# Nanobody mutants against a Bacteroidota transposase IS200-like domain-containing protein

Target, a transposase IS200-like domain-containing protein from Bacteroidota (possibly a single domain of it): MSYVKIWLHCVWCVKDRAYHIPHSFRSELLKHFRANTEDKNIHLDFINAHENHVHALINMGKQQNISTIMQYLKGESSFWINSLNMFPYHFTWQDDYYAVSIGQSQVERVRKYIQDQDAHHQRITLDDEIKQLEEKYGFERLKD

Starting nanobody, numbered sequentially along the chain: EVQLVESGGGLVQAGGSLRLSCVASGITISGDAMAWYRQPPGNERDWVATIKGSNILYADSVKGRFTVSRDNAKNTLYLQMNSLEPEDTATYYCWDNNHKIWGQGTLVTVSS

All structures and binding outcomes here are computed predictions, and none comes from an assay.

## 1. Leu57Gly

Leu57Gly, in the nanobody's CDR2, is computed to be strongly unfavorable. Leu57 rests against Glu28 on a target helix, whereas the glycine mutant cannot be placed on the target with confidence. Glycine removes the side chain and loosens the backbone, and either change could be responsible. The starting sequence remains the working design.

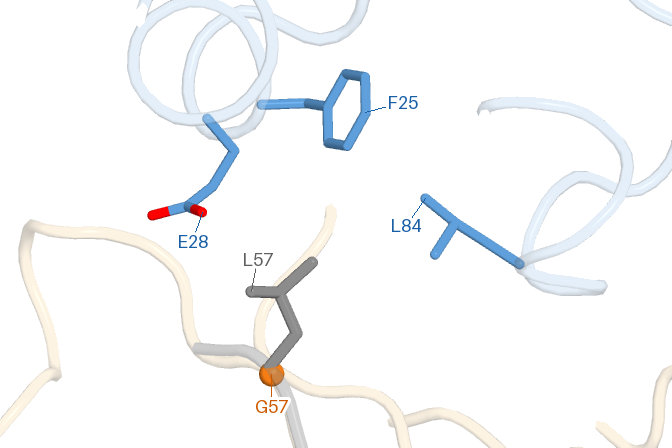
Leu57Gly overlaid on the earlier design's pose near target Phe25, Glu28 and Leu84, with the old side chain in gray, the new one in orange and target residues in blue. The close-ups each come from a single predicted structure, whose polar contacts are dashed; the discussion ignores those that don't recur across predictions.

## 2. Lys52Arg

With Lys52Arg, also in CDR2, the predicted effect is neutral. Lys52 hydrogen-bonds to the backbone of target Ser83. Arginine preserves that bond and also lies against target Leu84 and Asn85, but the extra contact brings no evident gain. The working design keeps lysine.

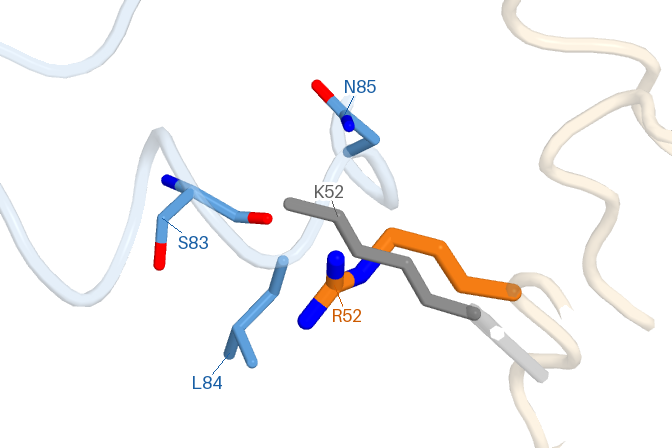
Lys52Arg beside target Ser83, Leu84 and Asn85.

## 3. Ala33Ile

The CDR1 mutation Ala33Ile makes the nanobody less likely to bind, by the model. Alanine and isoleucine both touch Asn85 in a target loop, so the larger side chain finds no new partner. A branched hydrophobic group may fit poorly so close to this polar residue. Ala33 stays.

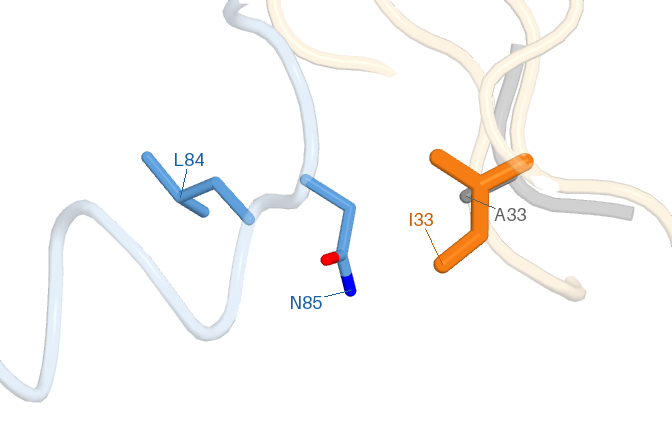
Ala33Ile with target Leu84 and Asn85.

## 4. Ala59Asp and Asn97Asp

Pairing Ala59Asp in CDR2 with Asn97Asp in CDR3 has a large negative predicted effect. In the working design, Ala59 only grazes target Ser24 and Asn97 sits against target Asn85. The mutant yields no reliable complex. Carboxylates are costly to shield from water without a good partner, which may matter here, but the two mutations cannot be judged separately. Neither is kept.

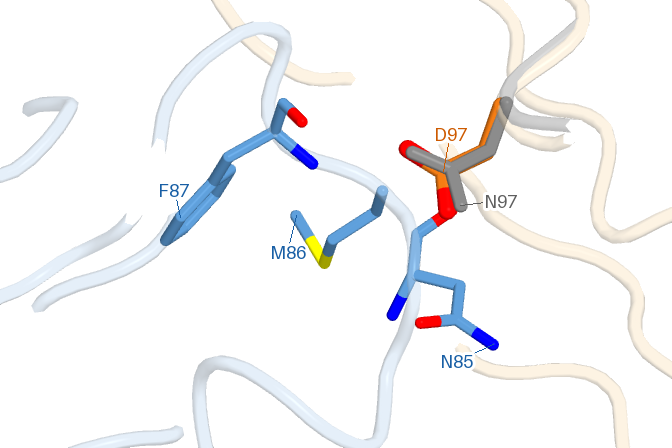
Asn97Asp overlaid on the earlier design's pose, with target Asn85, Met86 and Phe87.

## 5. Lys52Gln

Lys52Gln is computed to be favorable. Like lysine, glutamine hydrogen-bonds to the backbone of target Ser83, but it also hydrogen-bonds to target Asn85 and lies against it. Its neutral amide can both donate and accept hydrogen bonds, which suits an asparagine partner. Since arginine touches Asn85 without benefit, the added polar bond is the likelier source of the gain. This mutant becomes the working design.

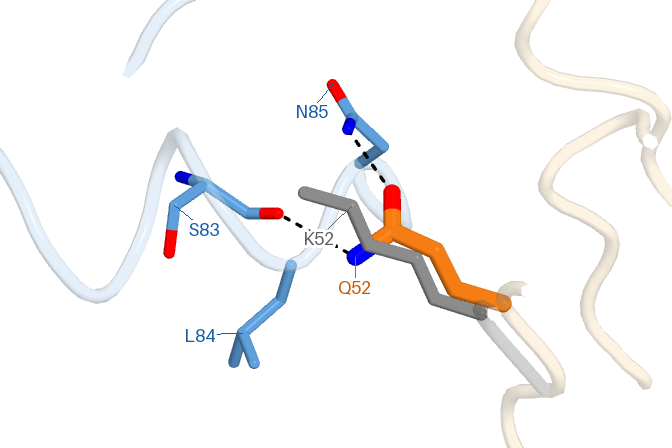
Lys52Gln alongside target Ser83, Leu84 and Asn85.

## 6. Ala33Tyr and Thr50Gln

The mutant carrying Ala33Tyr and the CDR2 mutation Thr50Gln is far less likely to bind, by the model. Ala33 and Thr50 contact neighboring target residues, Asn85 and Met86 respectively. With both enlarged, no dependable binding arrangement emerges. Crowding against this loop is plausible, though this mutant alone cannot show which side chain causes it. The working design is unchanged.

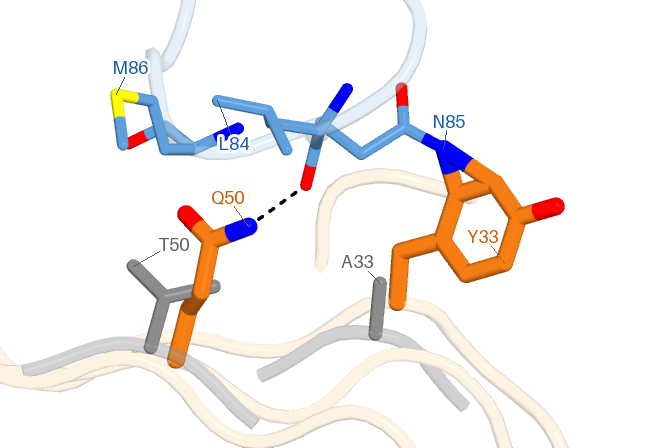
Thr50Gln and Ala33Tyr near target Leu84, Asn85 and Met86.

## 7. Ala33Tyr

On its own, Ala33Tyr has a strongly negative predicted effect. An aromatic ring replaces the methyl group that touches target Asn85, and the placement of the nanobody again becomes uncertain. Tyrosine is therefore enough to account for the previous result, leaving the effect of Gln50 unknown. The series from alanine through isoleucine to tyrosine suggests little spare room at position 33, and alanine is retained.

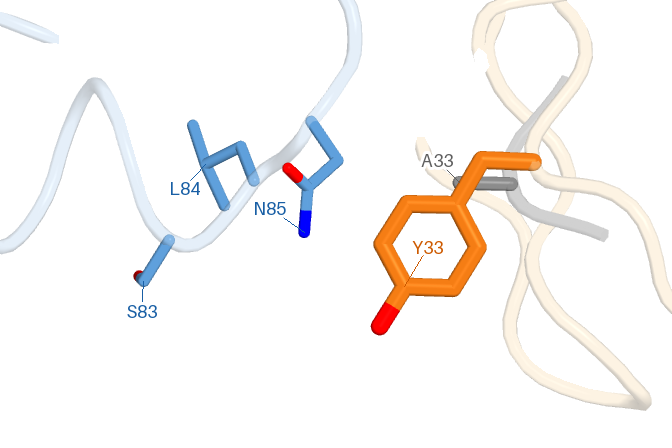
Ala33Tyr with target Ser83, Leu84 and Asn85.

## 8. Leu57Arg

Leu57Arg is computed to be unfavorable. Where leucine simply leans on target Glu28, arginine forms a salt bridge with it and also reaches target Leu84. However, the nanobody's Lys63 loses its own salt bridge to Glu28, and Gln52 loses its bond to the target Ser83 backbone.

The nanobody's Asp60 is no longer close to the like charge of Glu28, but that relief is apparently insufficient. The new salt bridge seems to replace an existing one while disturbing the fit nearby. The working design keeps Leu57.

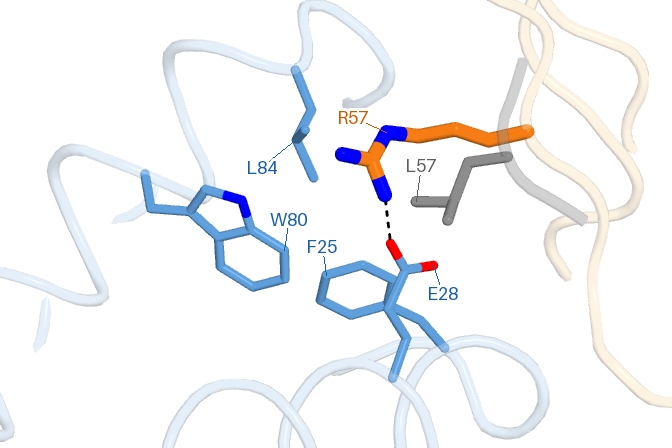
Leu57Arg among target Phe25, Glu28, Trp80 and Leu84.

## 9. Asn97Gln

For Asn97Gln, the predicted effect is large and negative. Glutamine touches target Asn85 just as asparagine does, but the nanobody's Gln52 no longer bonds to the target Ser83 backbone. Positions 52 and 97 both meet Asn85, so an extra methylene at one may shift the other. That only partly explains so large a drop, and the mutation is discarded.

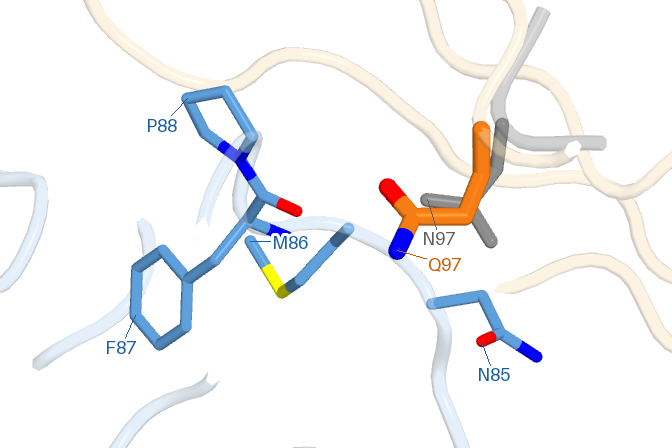
Asn97Gln next to target Asn85, Met86, Phe87 and Pro88.

## 10. Ala59His and Asn97Tyr

Together, Ala59His and Asn97Tyr leave the nanobody much less likely to bind, by the model. Rings replace the compact side chains beside target Ser24 and Asn85, and the resulting complex is too uncertain for its contacts to be read. Either ring might obstruct the approach to the target. Neither enters the working design.

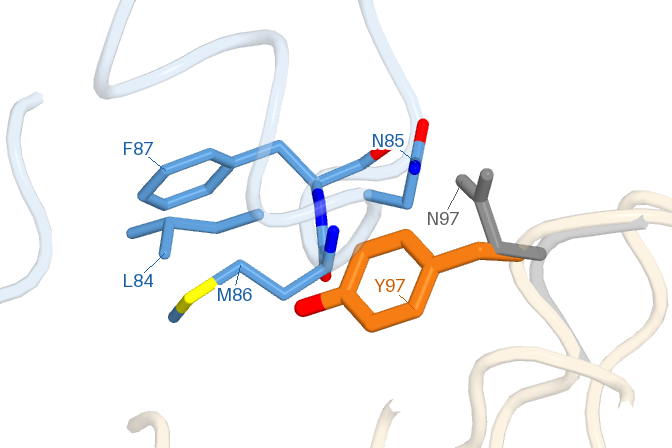
Asn97Tyr overlaid on the earlier design's pose, with target Leu84, Asn85, Met86 and Phe87.

## 11. Asn97Thr

Asn97Thr is computed to be unfavorable. Threonine maintains the contact with target Asn85 and adds a hydrogen bond to that residue's backbone. The contacts do not explain the result, and they show that an additional hydrogen bond need not improve a prediction. Asn97 stays.

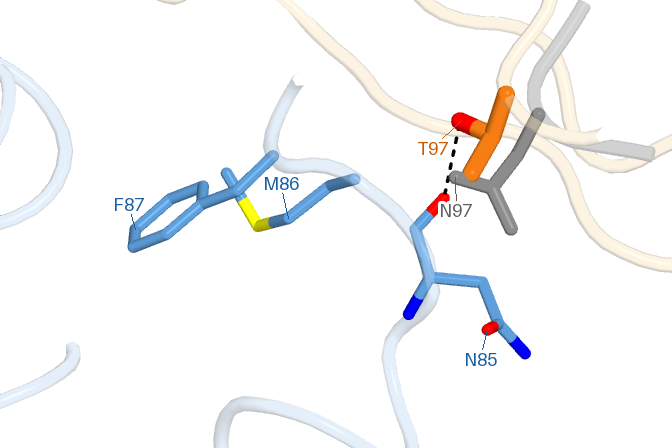
Asn97Thr beside target Asn85, Met86 and Phe87.

## 12. Gln52Asn

Shortening the CDR2 amide with Gln52Asn has a negative predicted effect. Asparagine still bonds to the target Ser83 backbone, but it loses both the hydrogen bond and the close contact with target Asn85. The functional group is the same, so reach is the probable difference: glutamine is long enough to engage Ser83 and Asn85 together. The working design keeps Gln52.

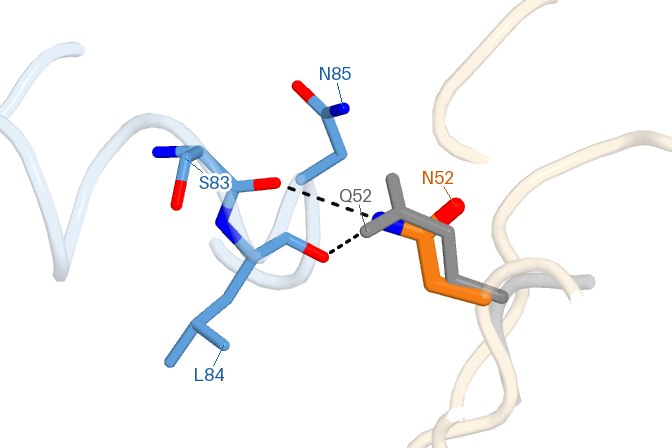
Gln52Asn with target Ser83, Leu84 and Asn85.

## 13. Ala59His

Ala59His alone is computed to be highly unfavorable. Alanine makes only glancing contact with target Ser24, yet with histidine in its place the model finds no convincing complex. A light contact evidently need not mean there is room for a bulky ring. Histidine also suffices to explain the outcome of mutant 10, which therefore says little about Tyr97. Ala59 is retained.

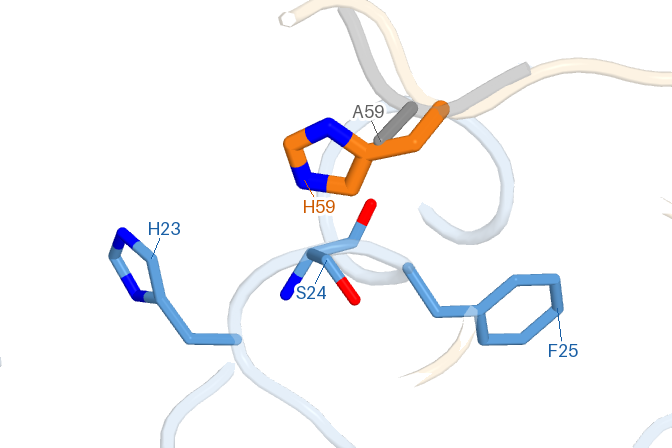
Ala59His near target His23, Ser24 and Phe25.

## 14. Leu57Val and Asn97Ala

With Leu57Val and Asn97Ala, the nanobody is far less likely to bind, by the model. The smaller side chains keep their partners, Val57 touching target Glu28 and Ala97 touching target Asn85. The visible loss is at the nanobody's Gln52, which no longer touches or hydrogen-bonds to Asn85. This again suggests that Gln52 depends on its surroundings, although the loss cannot be assigned to either mutation. Both are dropped.

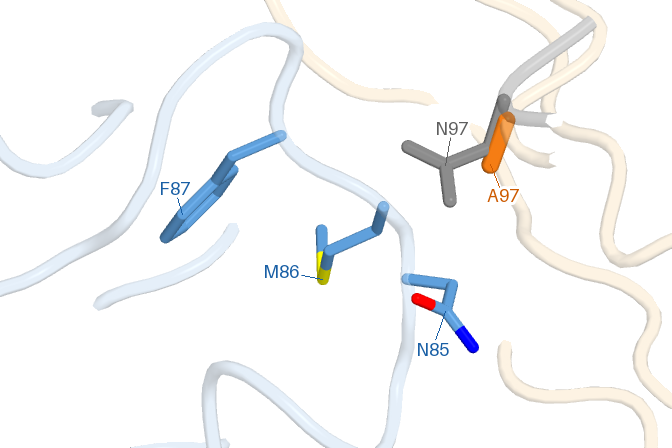
Asn97Ala with target Asn85, Met86 and Phe87.

## 15. Leu57Asn and Ala59Phe

The predicted effect of Leu57Asn with Ala59Phe is strongly negative. A short polar group replaces the leucine against target Glu28, a large ring replaces the alanine by target Ser24, and no trustworthy pose results. The earlier results for Gly57 and His59 make both mutations suspect, but neither is isolated here. The working design stands.

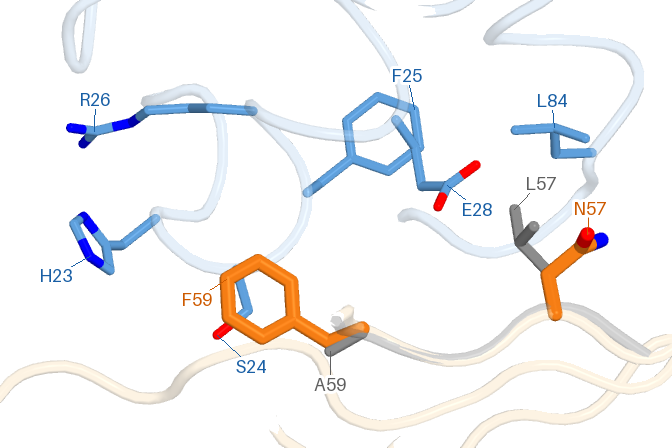
Leu57Asn and Ala59Phe overlaid on the earlier design's pose, with target His23, Ser24, Phe25, Arg26, Glu28 and Leu84.

## 16. Thr50Ser and Leu57Met

Thr50Ser with Leu57Met makes the nanobody more likely to bind, by the model. Ser50 keeps threonine's contact with target Met86 despite having one methyl group fewer. Met57 maintains leucine's contact with target Glu28 and extends to target Leu84. In the framework, the backbone of Trp47 gains a hydrogen bond to target Ser24.

Methionine is flexible and uncharged, so it may reach the hydrophobic Leu84 without the disruption seen with arginine. Serine may also let the surfaces settle closer. The gain belongs to the pair, and both mutations join Gln52 in the working design.

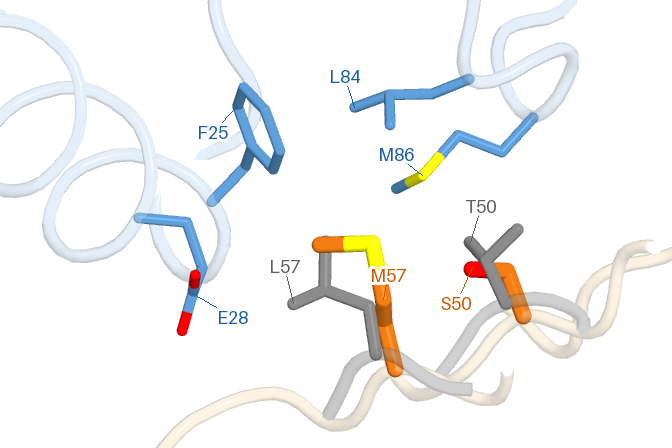
Leu57Met and Thr50Ser with target Phe25, Glu28, Leu84 and Met86.

## 17. Asn97Pro

Asn97Pro is computed to be unfavorable. Proline keeps the contact with target Asn85 and adds one with target Met86. Nearby in CDR3, Trp95 gains a hydrogen bond to the Met86 backbone, and Asn98 gains one to Asn85.

In exchange, the nanobody's Gln52 loses its hydrogen bonds to target Ser83 and Asn85, and the Trp47 backbone loses its bond to target Ser24. Proline appears to draw CDR3 against the target loop at the expense of more useful interactions. The working design retains Asn97.

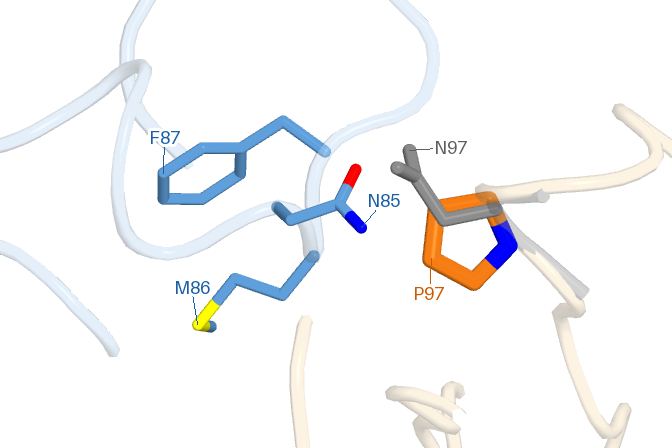
Asn97Pro beside target Asn85, Met86 and Phe87.

## 18. Ala59Pro

For Ala59Pro, the predicted effect is positive. Alanine's marginal contact with target Ser24 becomes a closer fit with proline, while the nanobody's Met57 gives up its contact with target Glu28. Proline's compact ring may fill a small gap that cannot accommodate histidine, and its restricted backbone may steady this end of CDR2. The mutation is carried into the working design.

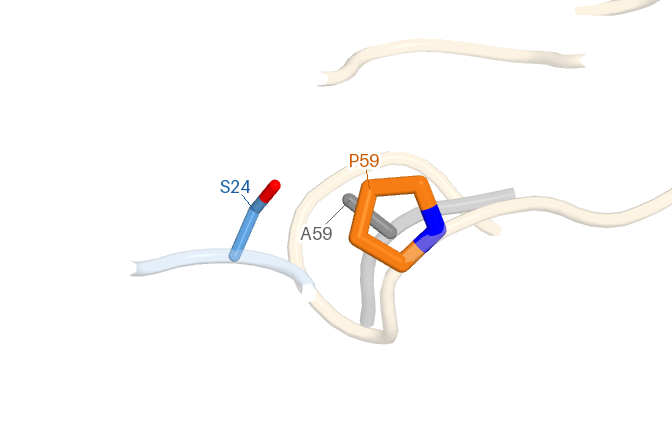
Ala59Pro against target Ser24.

## The final design

The best design overall carries Thr50Ser, Lys52Gln, Leu57Met and Ala59Pro, all in CDR2. By the model, it is far more likely to bind than the starting nanobody, and its interface is predicted with confidence.

Final sequence: EVQLVESGGGLVQAGGSLRLSCVASGITISGDAMAWYRQPPGNERDWVASIQGSNIMYPDSVKGRFTVSRDNAKNTLYLQMNSLEPEDTATYYCWDNNHKIWGQGTLVTVSS

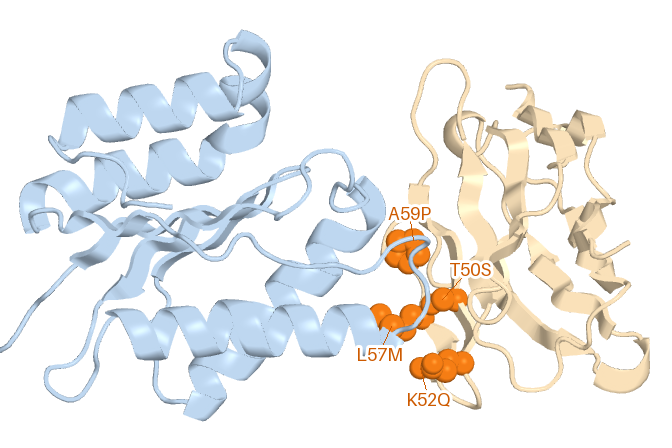
The whole final complex, with the target in pale blue, the nanobody in pale orange and the side chains that differ from the start as orange spheres.

## What the predictions favor for this target

Along the target stretch from Ser83 to Pro88, the predictions favor a close fit by modest side chains. Nanobody position 52 does best with glutamine, a neutral amide long enough to bond to both the Ser83 backbone and Asn85. Beside Asn85, alanine is preferred at position 33, and asparagine outperforms every single substitution tried at 97. A small residue, serine or threonine, fits against Met86 at position 50.

Toward the target helix carrying Ser24 and Glu28, the predictions favor compact proline at position 59. At 57 they favor a long, uncharged hydrophobic side chain. Methionine there touches target Leu84, though its benefit is seen only together with Ser50.

Much of the modelled interface comes from nanobody residues that are never mutated, so their individual importance is untested. Trp47 lies across target Ser24, Phe25, Glu28 and Met86, while Trp95 and Trp102 meet target Pro88. Asp46 hydrogen-bonds to target His23 and Ser24, Tyr37 to the Met86 backbone, Glu44 to His20 and Asp60 to Ser27. The nanobody's Asp60 and Lys63 form salt bridges with target Lys31 and Glu28 respectively, although each also lies near a like charge, as Glu44 does near target Glu51.

The predictions argue against bulk at position 33, histidine and probably other large rings at 59, and glycine or arginine at 57. They also argue against gaining contacts at the cost of Gln52's hydrogen bonds, since every mutant that loses any of those bonds is computed to be less likely to bind.